Side chains at the interface of a minibinder and a winged helix protein

An arginine projects from a helical surface of a winged helix DNA-binding protein from Lactobacillus, with acidic and hydrophobic residues around it. This protein is our target, and the binder is an 84-residue helical minibinder. All structures and outcomes here are computed, and none is measured in the laboratory.

Target sequence: MLTEKKVELLRFLIKGSERESTSVFNSMLSTYGLTTNQAEVLLILFQSGPLSLKELGQLLICEKGSPSRLVQSLINKGFVDKLVNKKDRRKNVLSLTEKGKLLVPDINEASHRLNLFILQQIDDASSIDQLIKIFKTYLSQTDSGAKIKRRYPEEWK

Starting binder: DKDFEDAVDYLSKNEELSEFQGEAAFKFALSLMREVHEKGSAKSLSPEERRLLRRAAFMWFIYFHFKGNKKFKKVFLDIFRLLA

Co-folded model of the target and the binder:
């Protein structure tokens, strides 16, 4: 029977799952001087760059507002380049440096290992499909849902 | 040290992980881990051996993180960091 207490439990399980996954990634990424949020920017620029700050913000799930502070930190660390458009700064373009590109395989390997661990915990594929369907419905009209759809258009279908 | 030996002993008896990863690959990764731990470096490992051990160490770190075993997860995070 579905109850308000079960829905509350689900919300905190989602929160806990995100927290524990972030903790795992941060522990690995700190070896490279990165946080999970910084790694997400590097992945997006690798897959879809070069991008303007606005375009990056439309893809970046971990930030709700403009990612300008996050991007500036990555520029300062030598992972991201900014090509300035002196006539219109909204057209400034962000891309990975060679130093930034070299980190992407390690970030992807970490993600792959976590995905394999999760797959090991799951008894059947229908359980994942049901969870995806529930979360797609729940998020479909939100800012986060829009960002996920832009990043995974085929998987969202 | 004792935490490393306990962690390796636990892994060597863990049929779930060895079946999932493949027994031969699992045992080979354990042997590389002992070598790196004893020498305090990965200098003797080939690039392929380093990639194998790095992947295994991170997987075992994840496993013990979700099992709540702080001592064992630290063992494998330290090995992963040595290989990074």
């Amino acid at each position: 029977m579905l109850t308000e207490k079960k829905v509350e439990l689900l919300r905190f399980l989602i929160k806990g799952s995100e927290r524990e996954s972030t903790s795992v990634f941060n522990s690995m990424l700190s070896t490279y001087g990165l946080t999970t949020n910084q790694a997400e920017v590097l992945l997006i620029l690798f897959q879809s760059g070069p991008l303007s700050l606005k375009e990056l913000g439309q893809l970046l799930i971990c930030e709700k507002g403009s990612p300008s502070r996050l991007v500036q930190s990555l520029i300062n660390k030598g992972f991201v380049d900014k090509l300035v458009n002196k006539k219109d700064r909204r057209k400034n373009v962000l891309s990975l440096t060679e130093k930034g590109k070299l980190l992407v395989p390690d970030i992807n390997e970490a993600s792959h290992r976590l995905n394999l661990f999760i797959l090991q915990q799951i008894d059947d594929a229908s359980s994942i499909d049901q969870l995806i369907k529930i979360f797609k419905t729940y998020l479909s009209q939100t800012d986060s849902g829009a960002k996920i759809k832009r990043r995974y258009p085929e998987e969202w279908k | 040290d004792k935490d490393f030996e306990d962690a390796v002993d636990y892994l060597s008896k863990n049929e779930e992980l060895s079946e999932f990863q493949g027994e031969a690959a699992f045992k080979f990764a354990l042997s590389l881990m002992r070598e790196v731990h004893e020498k305090g470096s990965a200098k003797s490992l080939s690039p392929e051996e380093r990639r194998l051990l790095r992947r295994a160490a991170f997987m075992w770190f994840i496993y013990f993180h979700f099992k709540g075993n702080k001592k064992f997860k630290k063992v494998f995070l330290d090995i992963f960091r040595l290989l990074a």

The arginine is target Arg113. Binder helix 4 lies against it and against target Val24, Met28 and Phe117, while helix 5 runs past target Ser27. Every substitution is made in the binder, and each variant is compared with the current lead, the best design so far.

F66Y leaves predicted binding about the same. Either ring rests against target Glu20 and Phe117, and the added hydroxyl gains no hydrogen bond to the target. Phe66 stays.

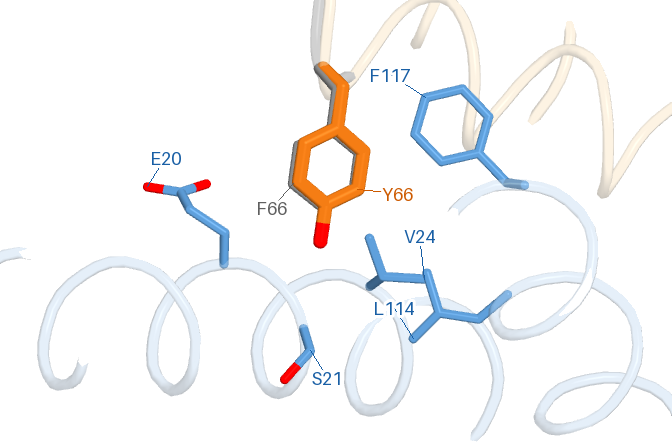
F66Y near target Glu20 and Phe117, with the old side chain gray, the new one orange and target residues blue. These views use one predicted model apiece and draw its polar contacts as dashes; the text counts only contacts that most of the models share.

L77H is computed to be favorable and becomes the current lead. Histidine, like leucine, touches target Ser27, and its polar ring may suit that hydroxyl. Contacts also shift elsewhere, with binder Phe61 reaching target Met28 and binder Glu16 losing its hydrogen bond to target Gln120, so the cause is uncertain.

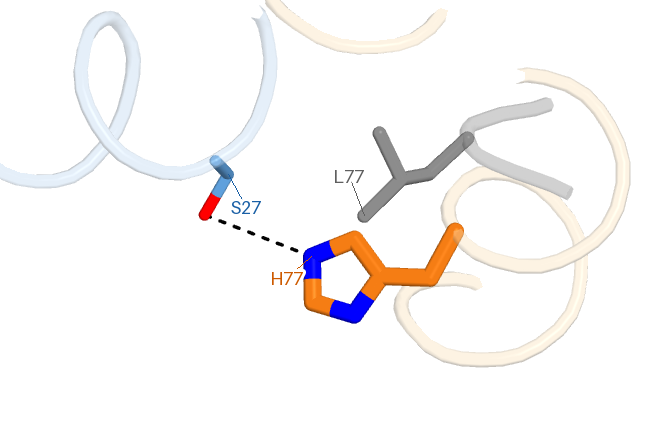
L77H beside target Ser27.

R81F, in helix 5, comes out behind in the prediction. Phenylalanine lies against target Thr31, which arginine only grazes, but binder Arg54 and Lys67 lose packing elsewhere. The extra local contact apparently does not repay the exchange.

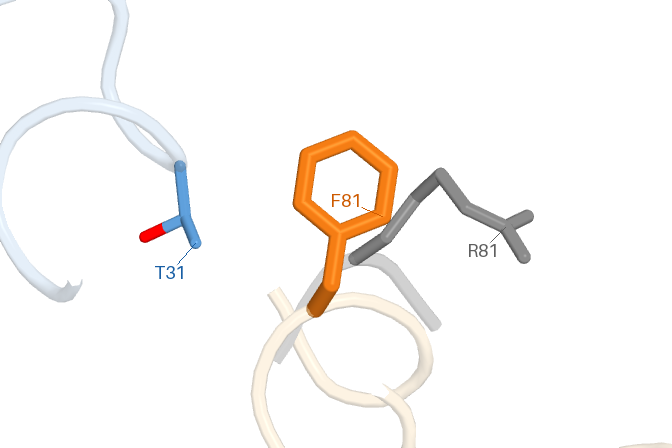
R81F beside target Thr31.

Together, F61Y and K67I are predicted to diminish binding. Tyr61 keeps the ring's contacts with target Val24, Ser27 and Met28 and adds a hydrogen bond to Ser27. Ile67 gives up the lysine's packing against target Phe117 and its hydrogen bond to target Gln121. That loss could be responsible, as could a hydroxyl placed near hydrophobic groups.

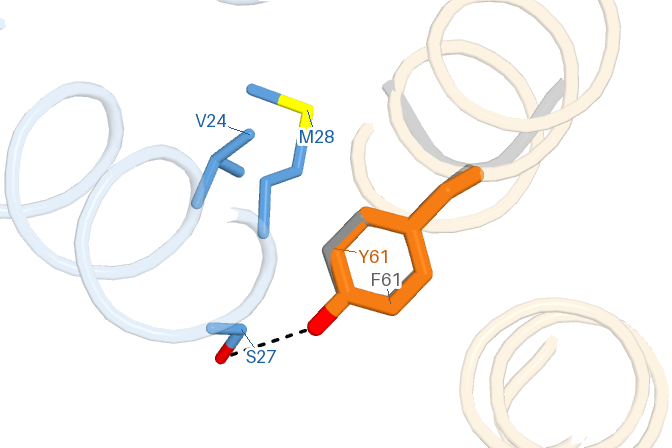
F61Y with target Val24, Ser27 and Met28.

M59D makes little difference to the calculation. Methionine lies along target Arg113 and Leu116, whereas aspartate forms a salt bridge with Arg113. Binder Arg54 meanwhile loses its salt bridge to target Asp106, perhaps cancelling the benefit. The current lead stands.

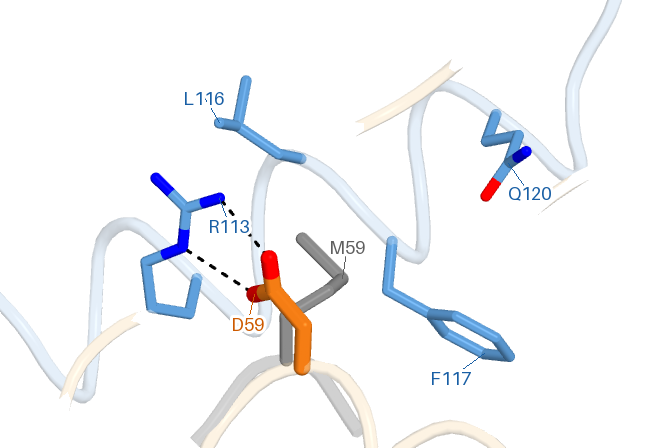
M59D near target Arg113 and Leu116.

M59D combined with H77L is favored by the calculation and becomes the current lead. Asp59 again pairs with target Arg113, and the restored leucine touches target Ser27 as histidine does. This design differs from the start only by M59D, so aspartate helps when position 77 is leucine, plausibly through charge pairing. The contacts do not explain why histidine masks that gain.

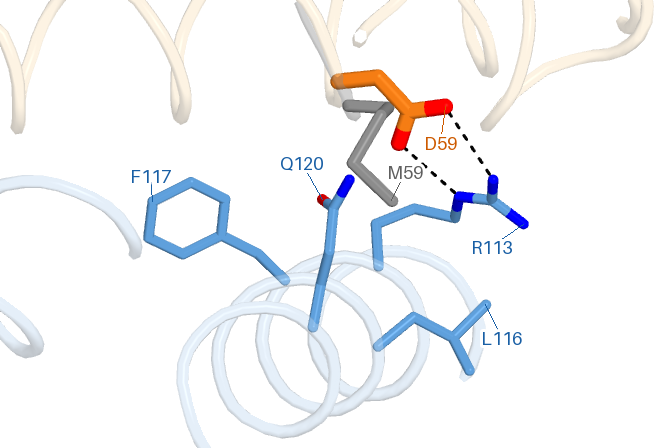
M59D, made alongside H77L, near target Arg113 and Leu116.

With I62V, the design is less likely to bind, by the model. Ile62 reaches from helix 4 to target Met28, Arg113, Leu114 and Phe117, while valine retains only Phe117. Removing a single carbon seems to leave this hydrophobic hollow underfilled.

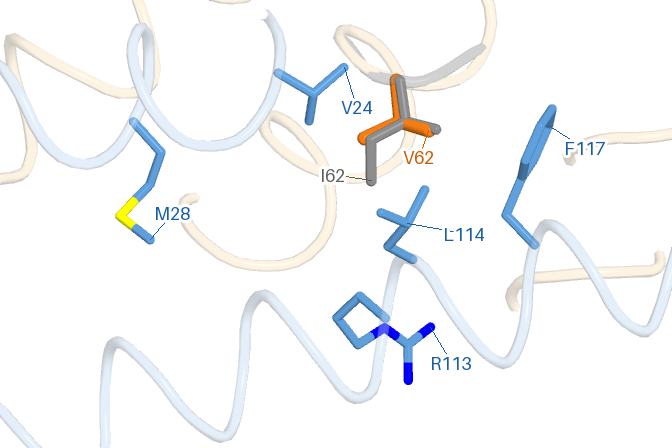
I62V among target Met28, Arg113, Leu114 and Phe117.

F80L is roughly neutral in the prediction and is not kept. Phenylalanine covers target Met28 and Thr31, and leucine only brushes them, which suggests that this packing contributes little.

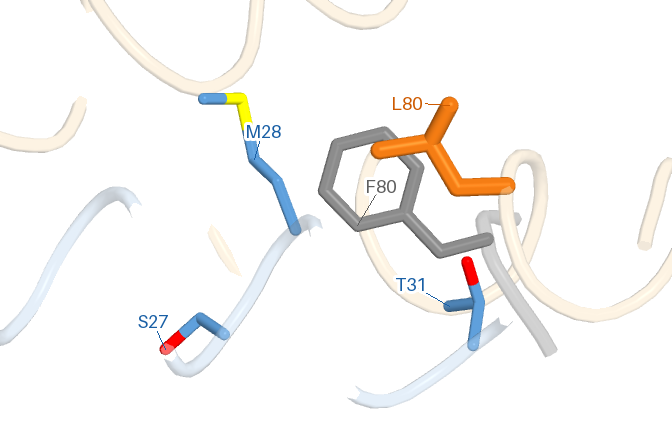
F80L near target Met28 and Thr31.

The combination of R54M, I62L and L77S is computed to be unfavorable. Met54 loses the hydrogen bond that arginine makes to target Tyr32 in the current lead, and the short Ser77 falls away from target Ser27. Leu62 keeps the isoleucine's partners and adds target Val24. The losses at 54 and 77 are plausible causes, though leucine's different shape may also matter.

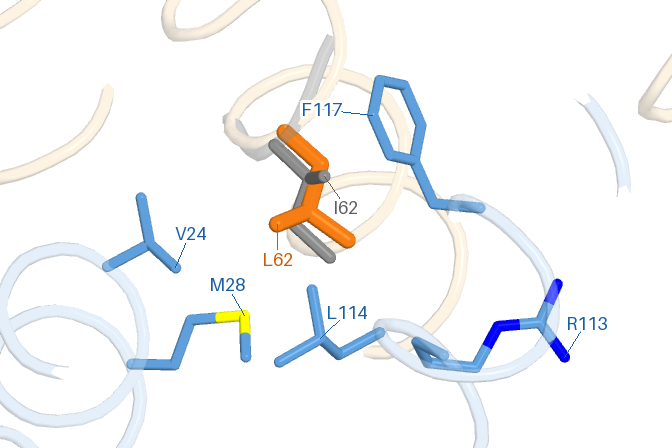
I62L among target Val24, Met28, Leu114 and Phe117.

A variant carrying F20Q, R55W and I62N is disfavored by the calculation. Trp55 spreads over target Asp106, Glu109, Ala110 and Arg113 but forfeits the arginine's salt bridge to Glu109. Gln20, in helix 2, loses target Leu116, and the polar Asn62 scarcely engages the hollow that isoleucine fills. Broader contact at one position evidently need not rescue a combination.

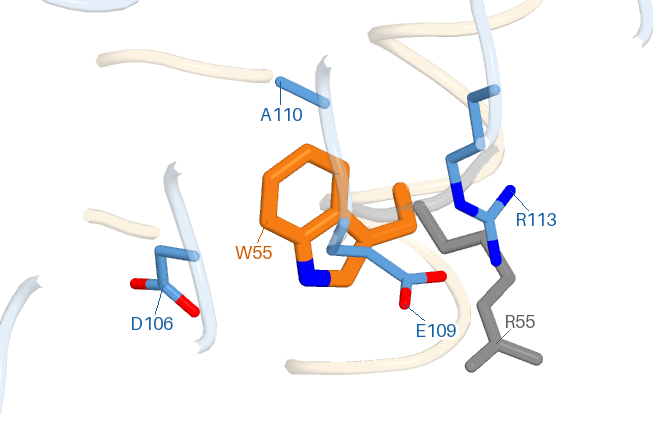
R55W with target Asp106, Glu109, Ala110 and Arg113.

F28K, F61V and F80L together are predicted to boost binding, and all three pass into the current lead. Binder position 28, in helix 3, has no lasting target contact before or after. Val61 keeps only target Met28, and Leu80 only target Thr31. However, binder His65 gains contact with target Ser23 and a hydrogen bond to the backbone of target Glu20, while binder Lys73 bonds to target Ser27. Smaller side chains may let the helices settle closer, though no single substitution can be credited.

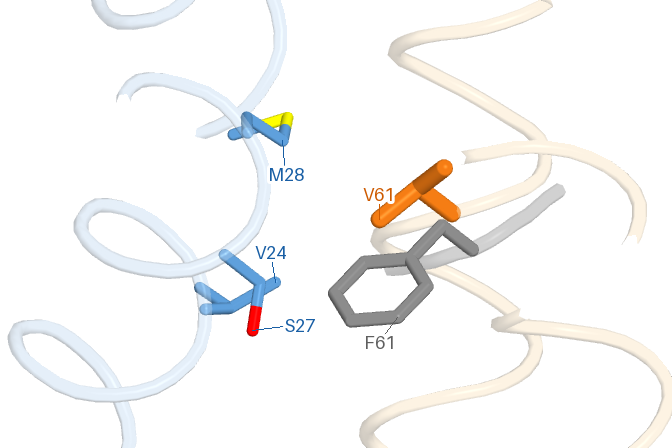
F61V with target Val24, Ser27 and Met28.

V61F with L77Q comes out far behind in the prediction. The ring regains target Val24 and Ser27, but the new contacts of binder His65 and Lys73 disappear, and Gln77 hardly reaches the Ser27 that leucine touches. Bulk at 61 may prop the surfaces apart, although the glutamine could share the blame.

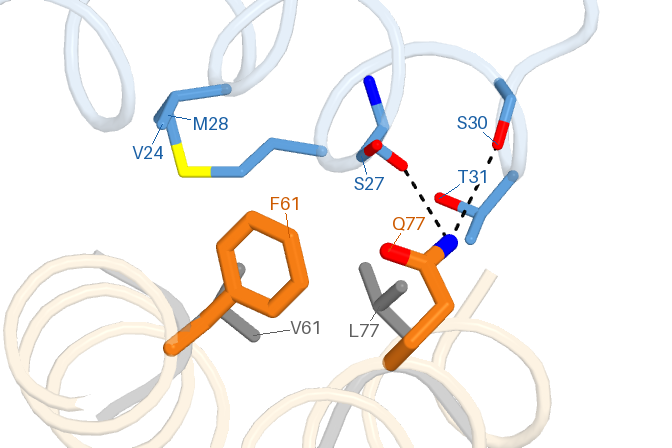
V61F and L77Q near target Val24, Ser27, Met28 and Ser30.

The calculation disfavors F58E. Phe58 lies against target Met28, Glu109, Ala110 and Arg113. Glutamate keeps all but Glu109, yet it brings negative charge near an acidic stretch, and binder Arg54 loses its salt bridge to target Asp106. An uncharged ring probably suits this spot better.

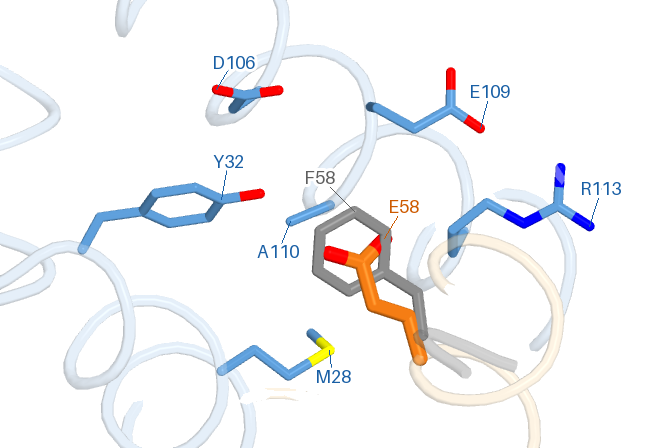
F58E among target Met28, Asp106, Glu109 and Arg113.

F20S, R55I and F58G make a variant that is less likely to bind, by the model. Ser20 largely withdraws from target Leu116 and Gln120. Ile55 touches target Glu109 and Arg113 but cannot form a salt bridge, and Gly58 leaves the ring's place nearly empty. Glycine also tends to destabilize helices, so several causes are possible.

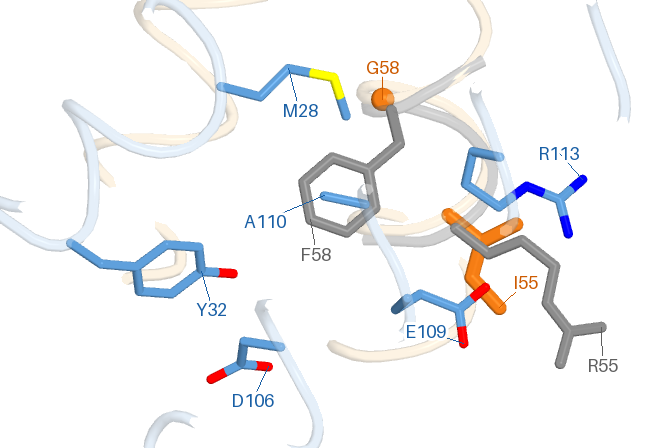
F58G and R55I near target Met28, Glu109 and Arg113.

F20R, R54E and L80G are jointly computed to be unfavorable. Arg20 gains a hydrogen bond to target Gln120 but loses Leu116, and Gly80 retains little contact with target Thr31. Glu54 bonds to target Tyr32 but faces target Asp106 with a like charge, probably turning an attraction into a repulsion.

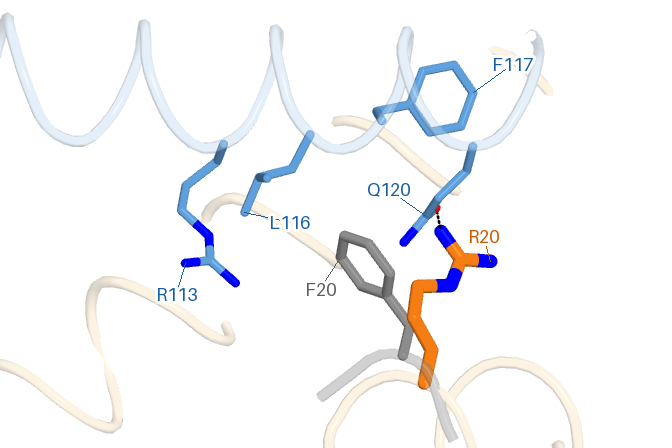
F20R near target Leu116 and Gln120.

V61W is predicted to diminish binding sharply. Tryptophan meets target Val24 and Ser27 in place of Met28. Binder His65 loses its bond to the backbone of target Glu20, and binder Arg54 parts from target Asp106. As a lone substitution, this supports the inference that a large ring at 61 disturbs the wider fit.

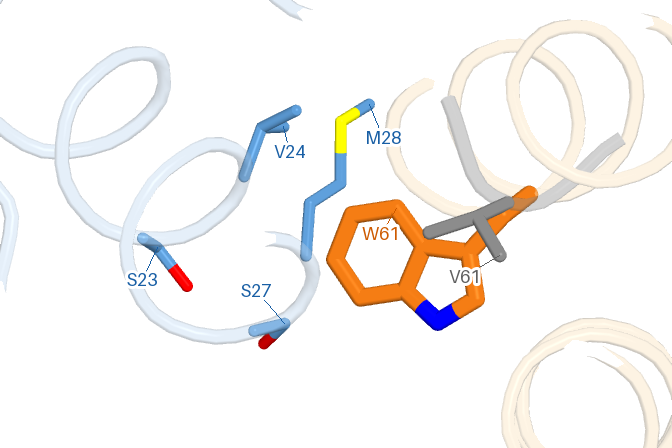
V61W with target Val24, Ser27 and Met28.

K73A comes out about level in the prediction, so lysine stays. Alanine removes the hydrogen bond to target Ser27, which therefore appears dispensable.

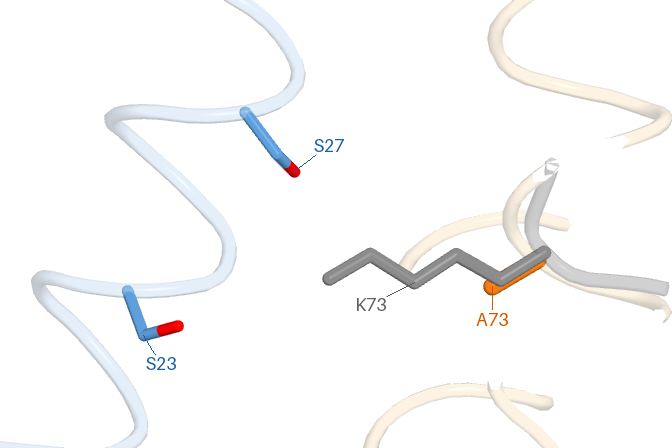
K73A near target Ser23 and Ser27.

The best design overall carries F28K, M59D, F61V and F80L. It comes out far ahead of the start in the prediction, and its interface is modelled with confidence.

Final binder: DKDFEDAVDYLSKNEELSEFQGEAAFKKALSLMREVHEKGSAKSLSPEERRLLRRAAFDWVIYFHFKGNKKFKKVFLDILRLLA

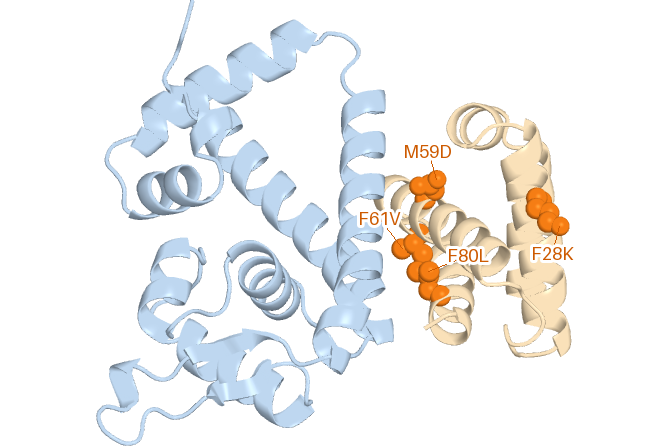
The final complex, with the target pale blue, the binder pale orange and side chains that differ from the start as orange spheres.

For this target, the predictions favor a hydrophobic center on binder helix 4, with Phe58 against target Met28 and Ala110, and Ile62 reaching target Leu114 and Phe117. Beside it, they favor a small valine at 61, accompanied by His65 bonded to target Glu20, and accept phenylalanine or tyrosine at 66. The preferred designs also match charges, pairing binder Asp59 with target Arg113, binder Arg54 with Asp106 and binder Arg55 with Glu109. Asp59 helps alongside Leu77, while the evidence for these binder arginines, and for Phe20 against target Leu116, comes only from combined substitutions. Binder positions 73 and 80 tolerate alanine and leucine, respectively. The predictions argue against a bulky ring at 61, a shorter side chain at 62, an acid at 58 and phenylalanine at 81.